# Tuning a nanobody against a RidA family protein

The target was a RidA family protein from Hyphomicrobiales. Its binding site lay mainly on two helices, one small and greasy at its centre, the other similar but extending to a glycine, with charged side chains and loops around them.

Target sequence: MNIQRINTRNLPHRGDSVTWNGCVHLSGIMPSDETVSIAEQTADVLREIEAQLANAGTSKAALISATVWLADLDRDFEGFNAVWRGWVDRDNLPARACVQAKLHGKGLLEIAAIAATPPV

Starting nanobody (VHH): EVQLQASGGGLVQPGGSLRLSCAASGIDSDLSVMSWYRQAPGKQREVVATIVGGRFPFYQDSVEGRFTISRDMAKNTVYLQMNSLKPEDTAVYFCNAIDLKNPSKEYWGQGTQVTVSS

In silico complex, binder last:
């Protein structure tokens, strides 16, 4: 069994990513600054997703799926989606769910993503 | 009311550079998402670059490394520096804004023509 794990943040309870069977699974990523607008929090999360995908040897062009949790869906969907549209690879759109959930802390969003590994 | 004034288009040879500007009025710099779109003849309008706040730029793959989006928050002006231009970049370029105070409304500037040819 060939499972590759990355944990650069040294958290005791989860890694950055786990790769198995051609798929990279990212841990949920939350904004680092909970005091800024939904647009800035989204931008921060998306840049961290890109960094984690790059660390795992892949990119947003290989995204398979993204699950987005918003703390307040009615208020923040359009602001979130405006930033997402500017970021996503429009030629390689992932499957996406965007739903409301109670989040830990005061952040406005969290995203978990799965990407394919590129062919060798 | 909200107005976006785009300028800076022109005719340039392959490999050349242009800088587009979009002055925004009636929208809060801190609470907006600003983008550049382009539309080539016979094609759909497509996003090229987006900037969130003054410091989070995003680019489509076809322009990354060649184009730079930036924003002067005090002047509420967004720029697109376009380097290493290719004939494929020929299009009408539009600036776009989404106001986070009223995000169901999108605002568009008038287009500015960019032509890259010998």
């Amino acid at each position: 069994m060939n499972i590759q794990r990355i944990n650069t943040r040294n958290l005791p309870h989860r890694g950055d990513s786990v790769t198995w069977n051609g798929c990279v699974h990212l841990s949920g990523i939350m904004p680092s600054d909970e005091t800024v607008s939904i647009a800035e929090q989204t931008a921060d999360v998306l840049r961290e997703i890109e960094a984690q995908l790059a660390n795992a040897g892949t990119s947003k062009a290989a995204l398979i799926s993204a699950t987005v949790w918003l703390a307040d869906l009615d208020r923040d969907f359009e602001g979130f989606n405006a930033v997402w549209r500017g970021w996503v690879d429009r030629d390689n759109l992932p499957a996406r769910a965007c739903v409301q959930a109670k989040l830990h802390g005061k952040g406005l969003l969290e995203i978990a993503a799965i990407a394919a590994t590129p062919p060798v | 009311e909200v107005q976006l004034q785009a300028s800076g288009g022109g005719l340039v040879q392959p490999g050349g550079s242009l800088r587009l500007s979009c002055a925004a009025s009636g929208i809060d710099s801190d609470l907006s998402v600003m983008s550049w779109y382009r539309q080539a003849p016979g094609k759909q309008r497509e996003v090229v670059a987006t900037i969130v706040g003054g410091r989070f730029p995003f680019y489509q793959d076809s322009v990354e490394g060649r184009f730079t989006i930036s924003r002067d928050m005090a002047k509420n002006t967004v720029y697109l520096q376009m380097n290493s231009l290719k004939p494929e970049d020929t299009a009408v370029y539009f600036c776009n804004a989404i106001d986070l105070k009223n995000p169901s409304k999108e605002y568009w500037g008038q287009g500015t023509q960019v032509t890259v040819s010998s």

Residues are numbered sequentially along each chain, without an antibody numbering scheme. All structures and changes in binding were computed, and none was checked by experiment.

At the start, the binder's Val52, Phe56 and Phe58 in CDR2 covered the target's Ala43 and its surroundings. The binder's Val33 and Ile98 rested on target Ala82, and its Glu106 paired with target Arg85. Each candidate was built on, and compared with, the current lead.

## 1. Gly53Asn

Gly53Asn was expected to enhance affinity. Glycine at this CDR2 position had made no steady contact, whereas asparagine lay against the target's Glu40 and hydrogen-bonded to it. An amide is a natural partner for a carboxylate, which probably explains the gain. The binder's Gln60 also picked up a hydrogen bond to the backbone of target Arg90. This candidate became the current lead.

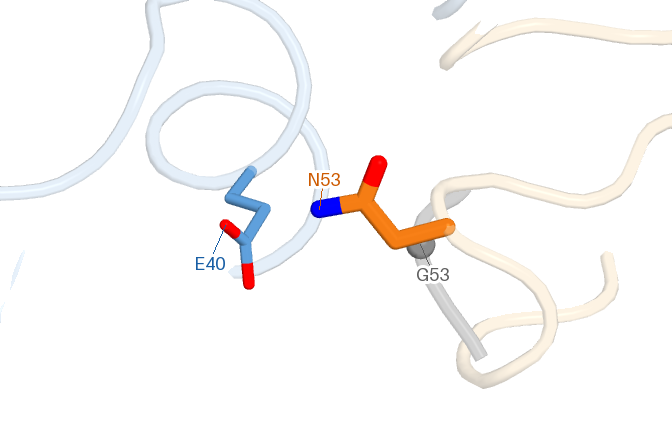
Gly53Asn beside Glu40, with the old residue in gray, the new in orange and the target in blue. These views use one predicted model apiece and draw its polar contacts as dashes; a bond that most other predictions lack is treated as absent in the text.

## 2. Phe58Tyr

Phe58Tyr was expected to reduce affinity sharply. Phenylalanine had nestled among the target's Ala43, Arg47, Val83 and Trp87, but the variant could not be placed reliably. The added hydroxyl may have been hard to accommodate in this largely nonpolar patch.

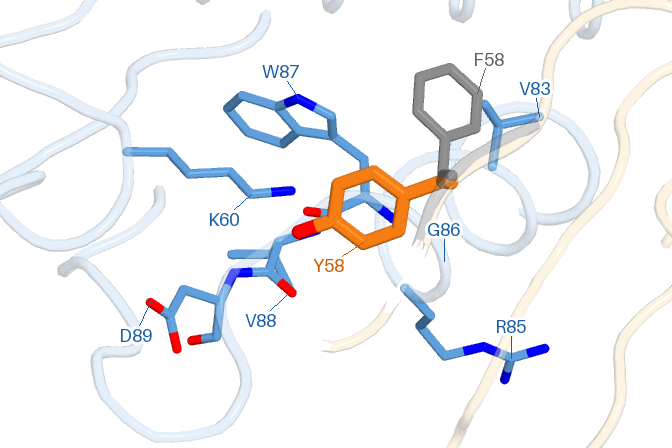
Phe58Tyr laid onto the earlier pose, near target Val83, Gly86 and Trp87.

## 3. Pro103Ser

With Pro103Ser, affinity was expected to stay about the same. This CDR3 position lost touch with the target's Glu78, but the binder's Ser104 took over, perhaps compensating. Some CDR2 packing on target Glu40 also went. Proline was kept.

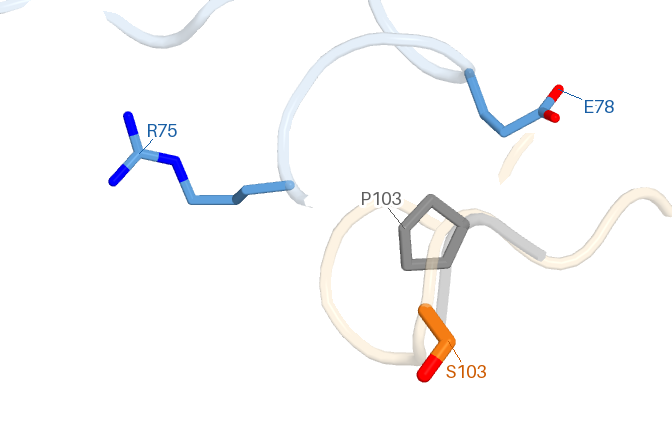
Pro103Ser with target Arg75 and Glu78.

## 4. Val52Phe + Phe58Thr + Ile98Tyr

This combination was expected to reduce affinity greatly, and it gave no dependable pose. It put rings where Val52 and Ile98 had met target alanines and removed the ring lying on target Trp87. Crowding and lost packing were both plausible, but no single mutation could be blamed.

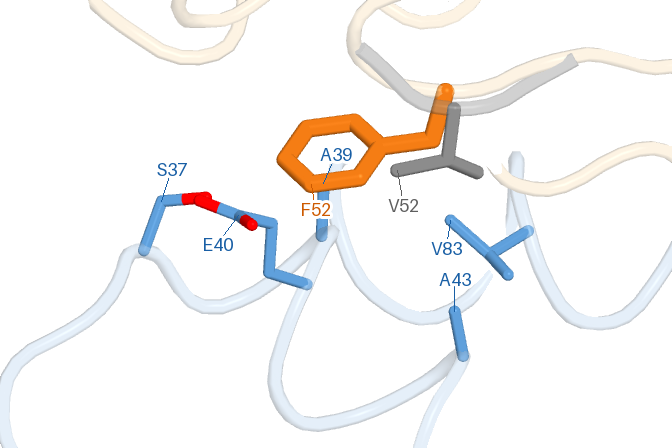
Val52Phe laid onto the earlier pose, among target Ala39, Glu40, Ala43 and Val83.

## 5. Ile98Glu

Ile98Glu, in CDR3, was expected to reduce affinity. Glutamate kept the contact with the target's Ala82 and added a salt bridge to Arg85, but it also came close to the target's negative Glu78, which the binder's Pro103 stopped touching. Repulsion may have outweighed the new ion pair.

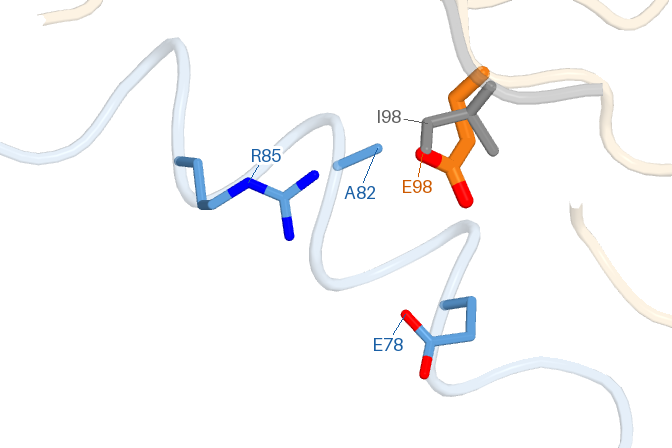
Ile98Glu with target Glu78, Ala82 and Arg85.

## 6. Leu100Trp

A reduction in affinity was expected for Leu100Trp. This CDR3 leucine had only grazed the target's Ser37, Ala39 and Gly79, while tryptophan pressed against Ala39, Glu78 and Gly79. However, the binder's Val33 let go of target Val83, and its Val52 of target Glu40. The large ring may have won its contacts by unsettling others.

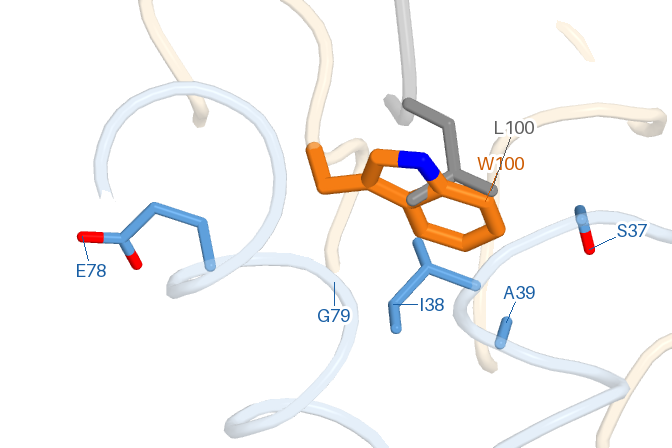
Leu100Trp near target Ala39, Glu78 and Gly79.

## 7. Phe58Tyr + Ile98Arg + Leu100Ile

Together, these mutations were expected to reduce affinity severely. No trustworthy pose emerged, so the new side chains' contacts were unknown. Phe58Tyr had done the same alone, leaving little to conclude about the two CDR3 changes.

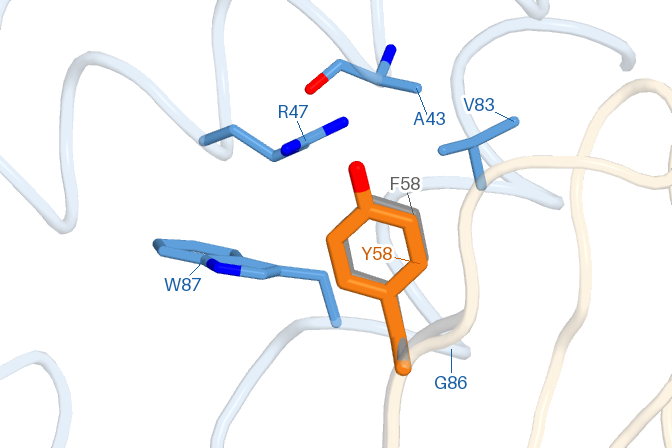
Phe58Tyr laid onto the earlier pose, among target Ala43, Arg47, Val83 and Trp87.

## 8. Glu106His

Glu106His was expected to reduce affinity by a wide margin. The CDR3 glutamate's salt bridge to the target's Arg85 vanished, histidine found no lasting partner, and the nanobody adopted a different pose. Histidine cannot supply a negative charge, so the ion pair had probably helped fix the binder's orientation.

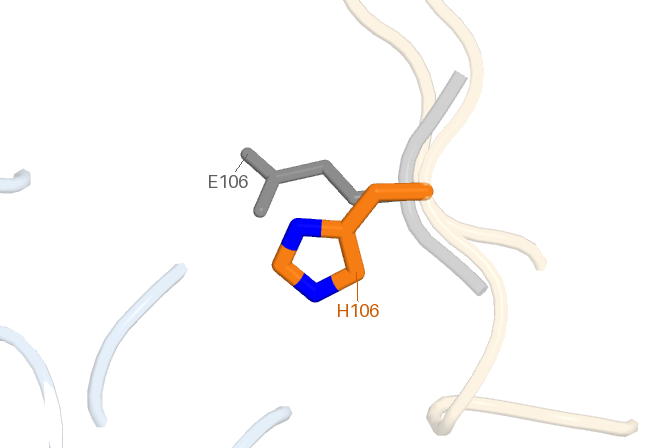
Glu106His with the old binder laid onto the new pose and no target residue close enough to draw.

## 9. Phe56His + Phe58Tyr + Ile98Leu

A large reduction in affinity was expected for this trio. His56 stayed on the target's Ala43 and hydrogen-bonded to Arg47, while Leu98 spread across target Glu78, Gly79 and Ala82. Tyr58 sat on target Val83, Gly86 and Trp87, having left Ala43 and Arg47. That shift fitted the earlier trouble with tyrosine, though the mutations' effects could not be separated.

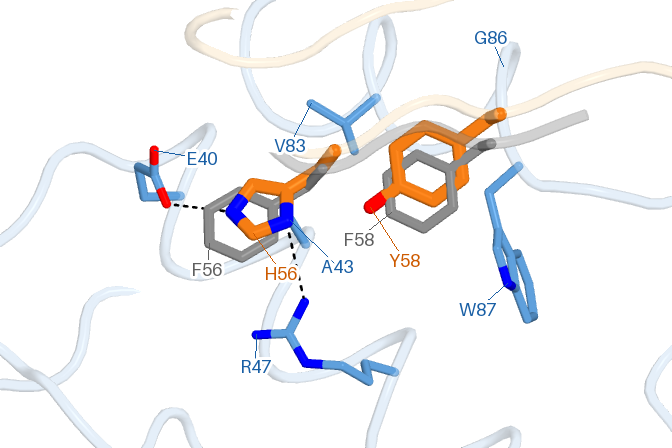
Phe58Tyr and Phe56His with target Ala43, Arg47, Val83 and Trp87.

## 10. Phe56Met

Phe56Met was expected to reduce affinity. Methionine held on to the target's Ala43 but not Arg47, and the binder's Val52 slipped off Ala43. A flexible chain probably covered this helix less well than a flat ring.

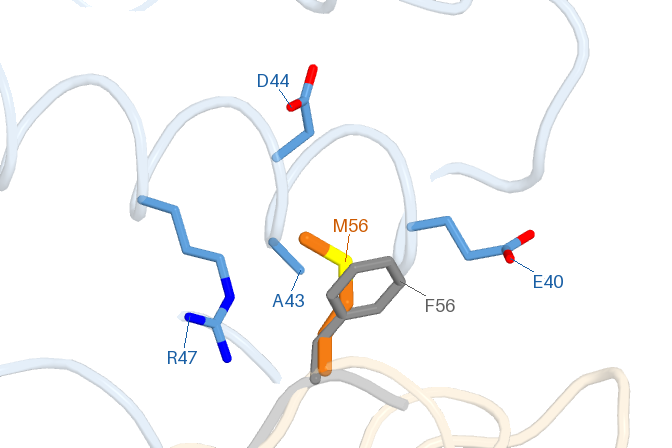
Phe56Met near target Ala43 and Arg47.

## 11. Phe58Trp

For Phe58Trp, affinity was expected to fall steeply. The nanobody moved to another pose, in which tryptophan touched the target's Ser37 instead of the patch between Ala43 and Trp87. The double ring was probably too large for phenylalanine's place.

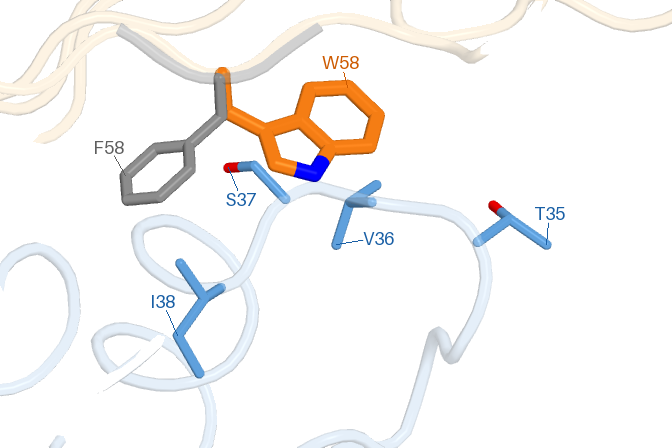
Phe58Trp near target Ser37, with the old binder laid onto the new pose.

## 12. Leu100Met

Leu100Met was expected to leave affinity essentially unchanged. Methionine settled on the target's Gly79, and the binder's Thr50 gained a hydrogen bond to the backbone of target Gly86. Meanwhile, the binder's Val33 lost target Ala82 and Val83. Gains and losses apparently balanced, and leucine stayed.

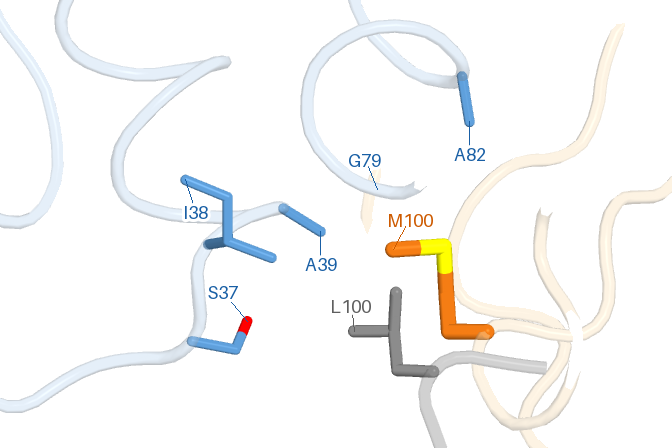
Leu100Met near target Ala39, Gly79 and Ala82.

## 13. Asn53Gly + Phe56Ile + Phe58Leu

These CDR2 mutations were expected to reduce affinity substantially. Restoring glycine removed the hydrogen bond to the target's Glu40. Ile56 traded target Arg47 for Glu40, and Leu58 kept Arg47 and Trp87 but lost Ala43 and Val83. The reversion undid an earlier gain, and losing both rings may have added to the cost.

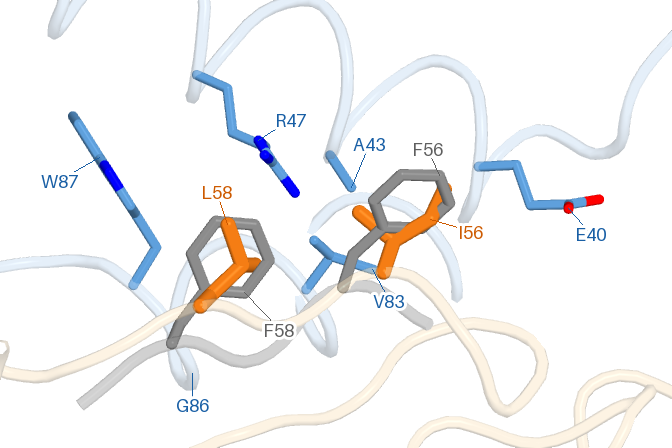
Phe58Leu and Phe56Ile with target Glu40, Ala43, Arg47 and Trp87.

## 14. Val52Tyr

Val52Tyr was expected to reduce affinity drastically. Valine had fitted among the target's Ala39, Glu40, Ala43 and Val83, whereas tyrosine yielded no reliable complex. As with the combination containing Val52Phe, a ring here probably needed more room than the helices offered.

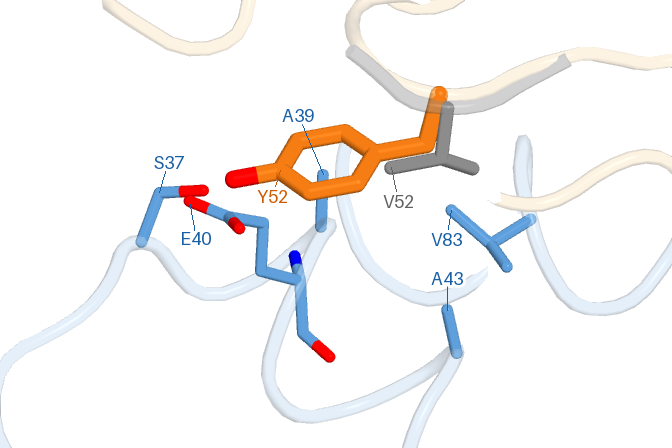
Val52Tyr laid onto the earlier pose, among target Ala39, Glu40, Ala43 and Val83.

## 15. Phe56Trp

Little change in affinity was expected from Phe56Trp. Tryptophan preserved the contacts with the target's Ala43 and Arg47 and reached Glu40, while the binder's Thr50 came away from target Gly86. This position seemed to tolerate a larger ring without profiting from it, and phenylalanine remained.

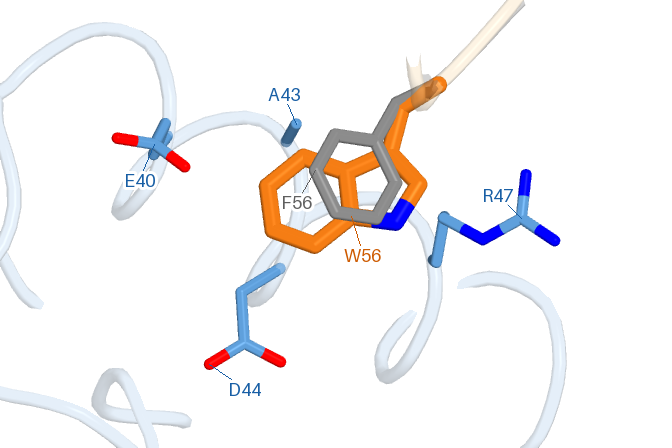
Phe56Trp with target Glu40, Ala43 and Arg47.

## 16. Arg55Lys + Ile98Val + Lys105Ile

This set was expected to enhance affinity. Lys55 in CDR2 retained arginine's salt bridge to the target's Glu40, and the smaller Val98 still lay on target Ala82. Position 105 in CDR3 had no steady contact before or after. The contacts did not explain the gain or single out a mutation, and all three entered the current lead.

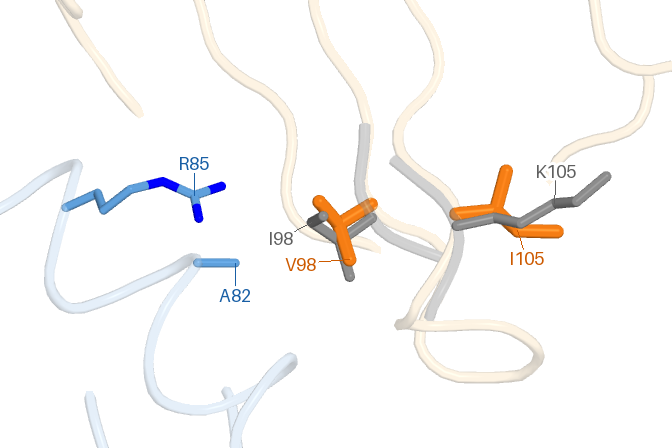
Ile98Val and Lys105Ile with target Ala82 and Arg85.

## 17. Leu31Asn

Leu31Asn was also expected to enhance affinity. Neither side chain at this CDR1 position engaged the target steadily, so any benefit was probably indirect. The binder's Thr50 gained a hydrogen bond to the backbone of target Gly86, and its Phe58 reached target Leu46. Against that, the binder's Phe56 left target Arg47, its Gln60 lost the bond to target Arg90, and its Glu46 approached the like-charged target Asp91. The mutation was kept.

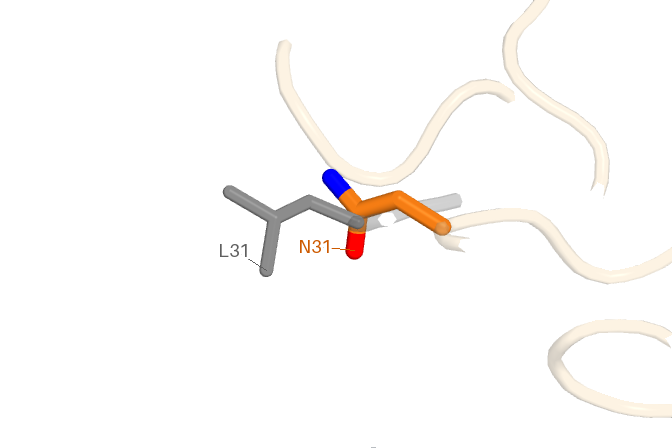
Leu31Asn, with no target residue close enough to draw.

## What this target wants from a binder

The best design carried Leu31Asn + Gly53Asn + Arg55Lys + Ile98Val + Lys105Ile. It was expected to have much higher affinity than the starting nanobody, and its interface was modelled with confidence.

Final sequence: EVQLQASGGGLVQPGGSLRLSCAASGIDSDNSVMSWYRQAPGKQREVVATIVNGKFPFYQDSVEGRFTISRDMAKNTVYLQMNSLKPEDTAVYFCNAVDLKNPSIEYWGQGTQVTVSS

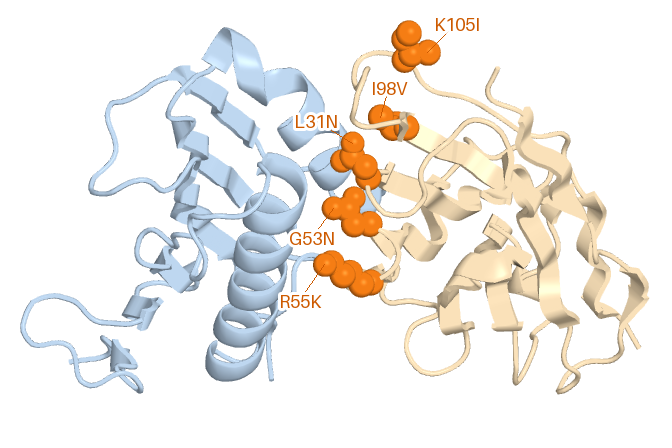
The final complex, with the target in pale blue, the binder in pale orange and the mutated side chains as orange spheres.

The predictions favored a closely fitted nonpolar core in CDR2. That meant phenylalanine at binder position 58, against target Ala43, Leu46, Arg47 and Trp87, and a compact valine at 52, against target Ala39 and Val83. Position 56 did best with a ring over target Ala43, either phenylalanine or tryptophan. Modest aliphatic side chains at binder positions 33, 98 and 100 suited the target's Ala82 and Ala39.

Around that core, the predictions favored complementary polar partners: binder Asn53 and a positive charge at 55 for target Glu40, and binder Glu106 for target Arg85. Asn31 helped without a steady contact of its own.

They disfavored tyrosine or tryptophan at binder position 58, tyrosine at 52, methionine at 56, tryptophan at 100, a negative charge at 98 beside target Glu78, and giving up the salt bridge at 106.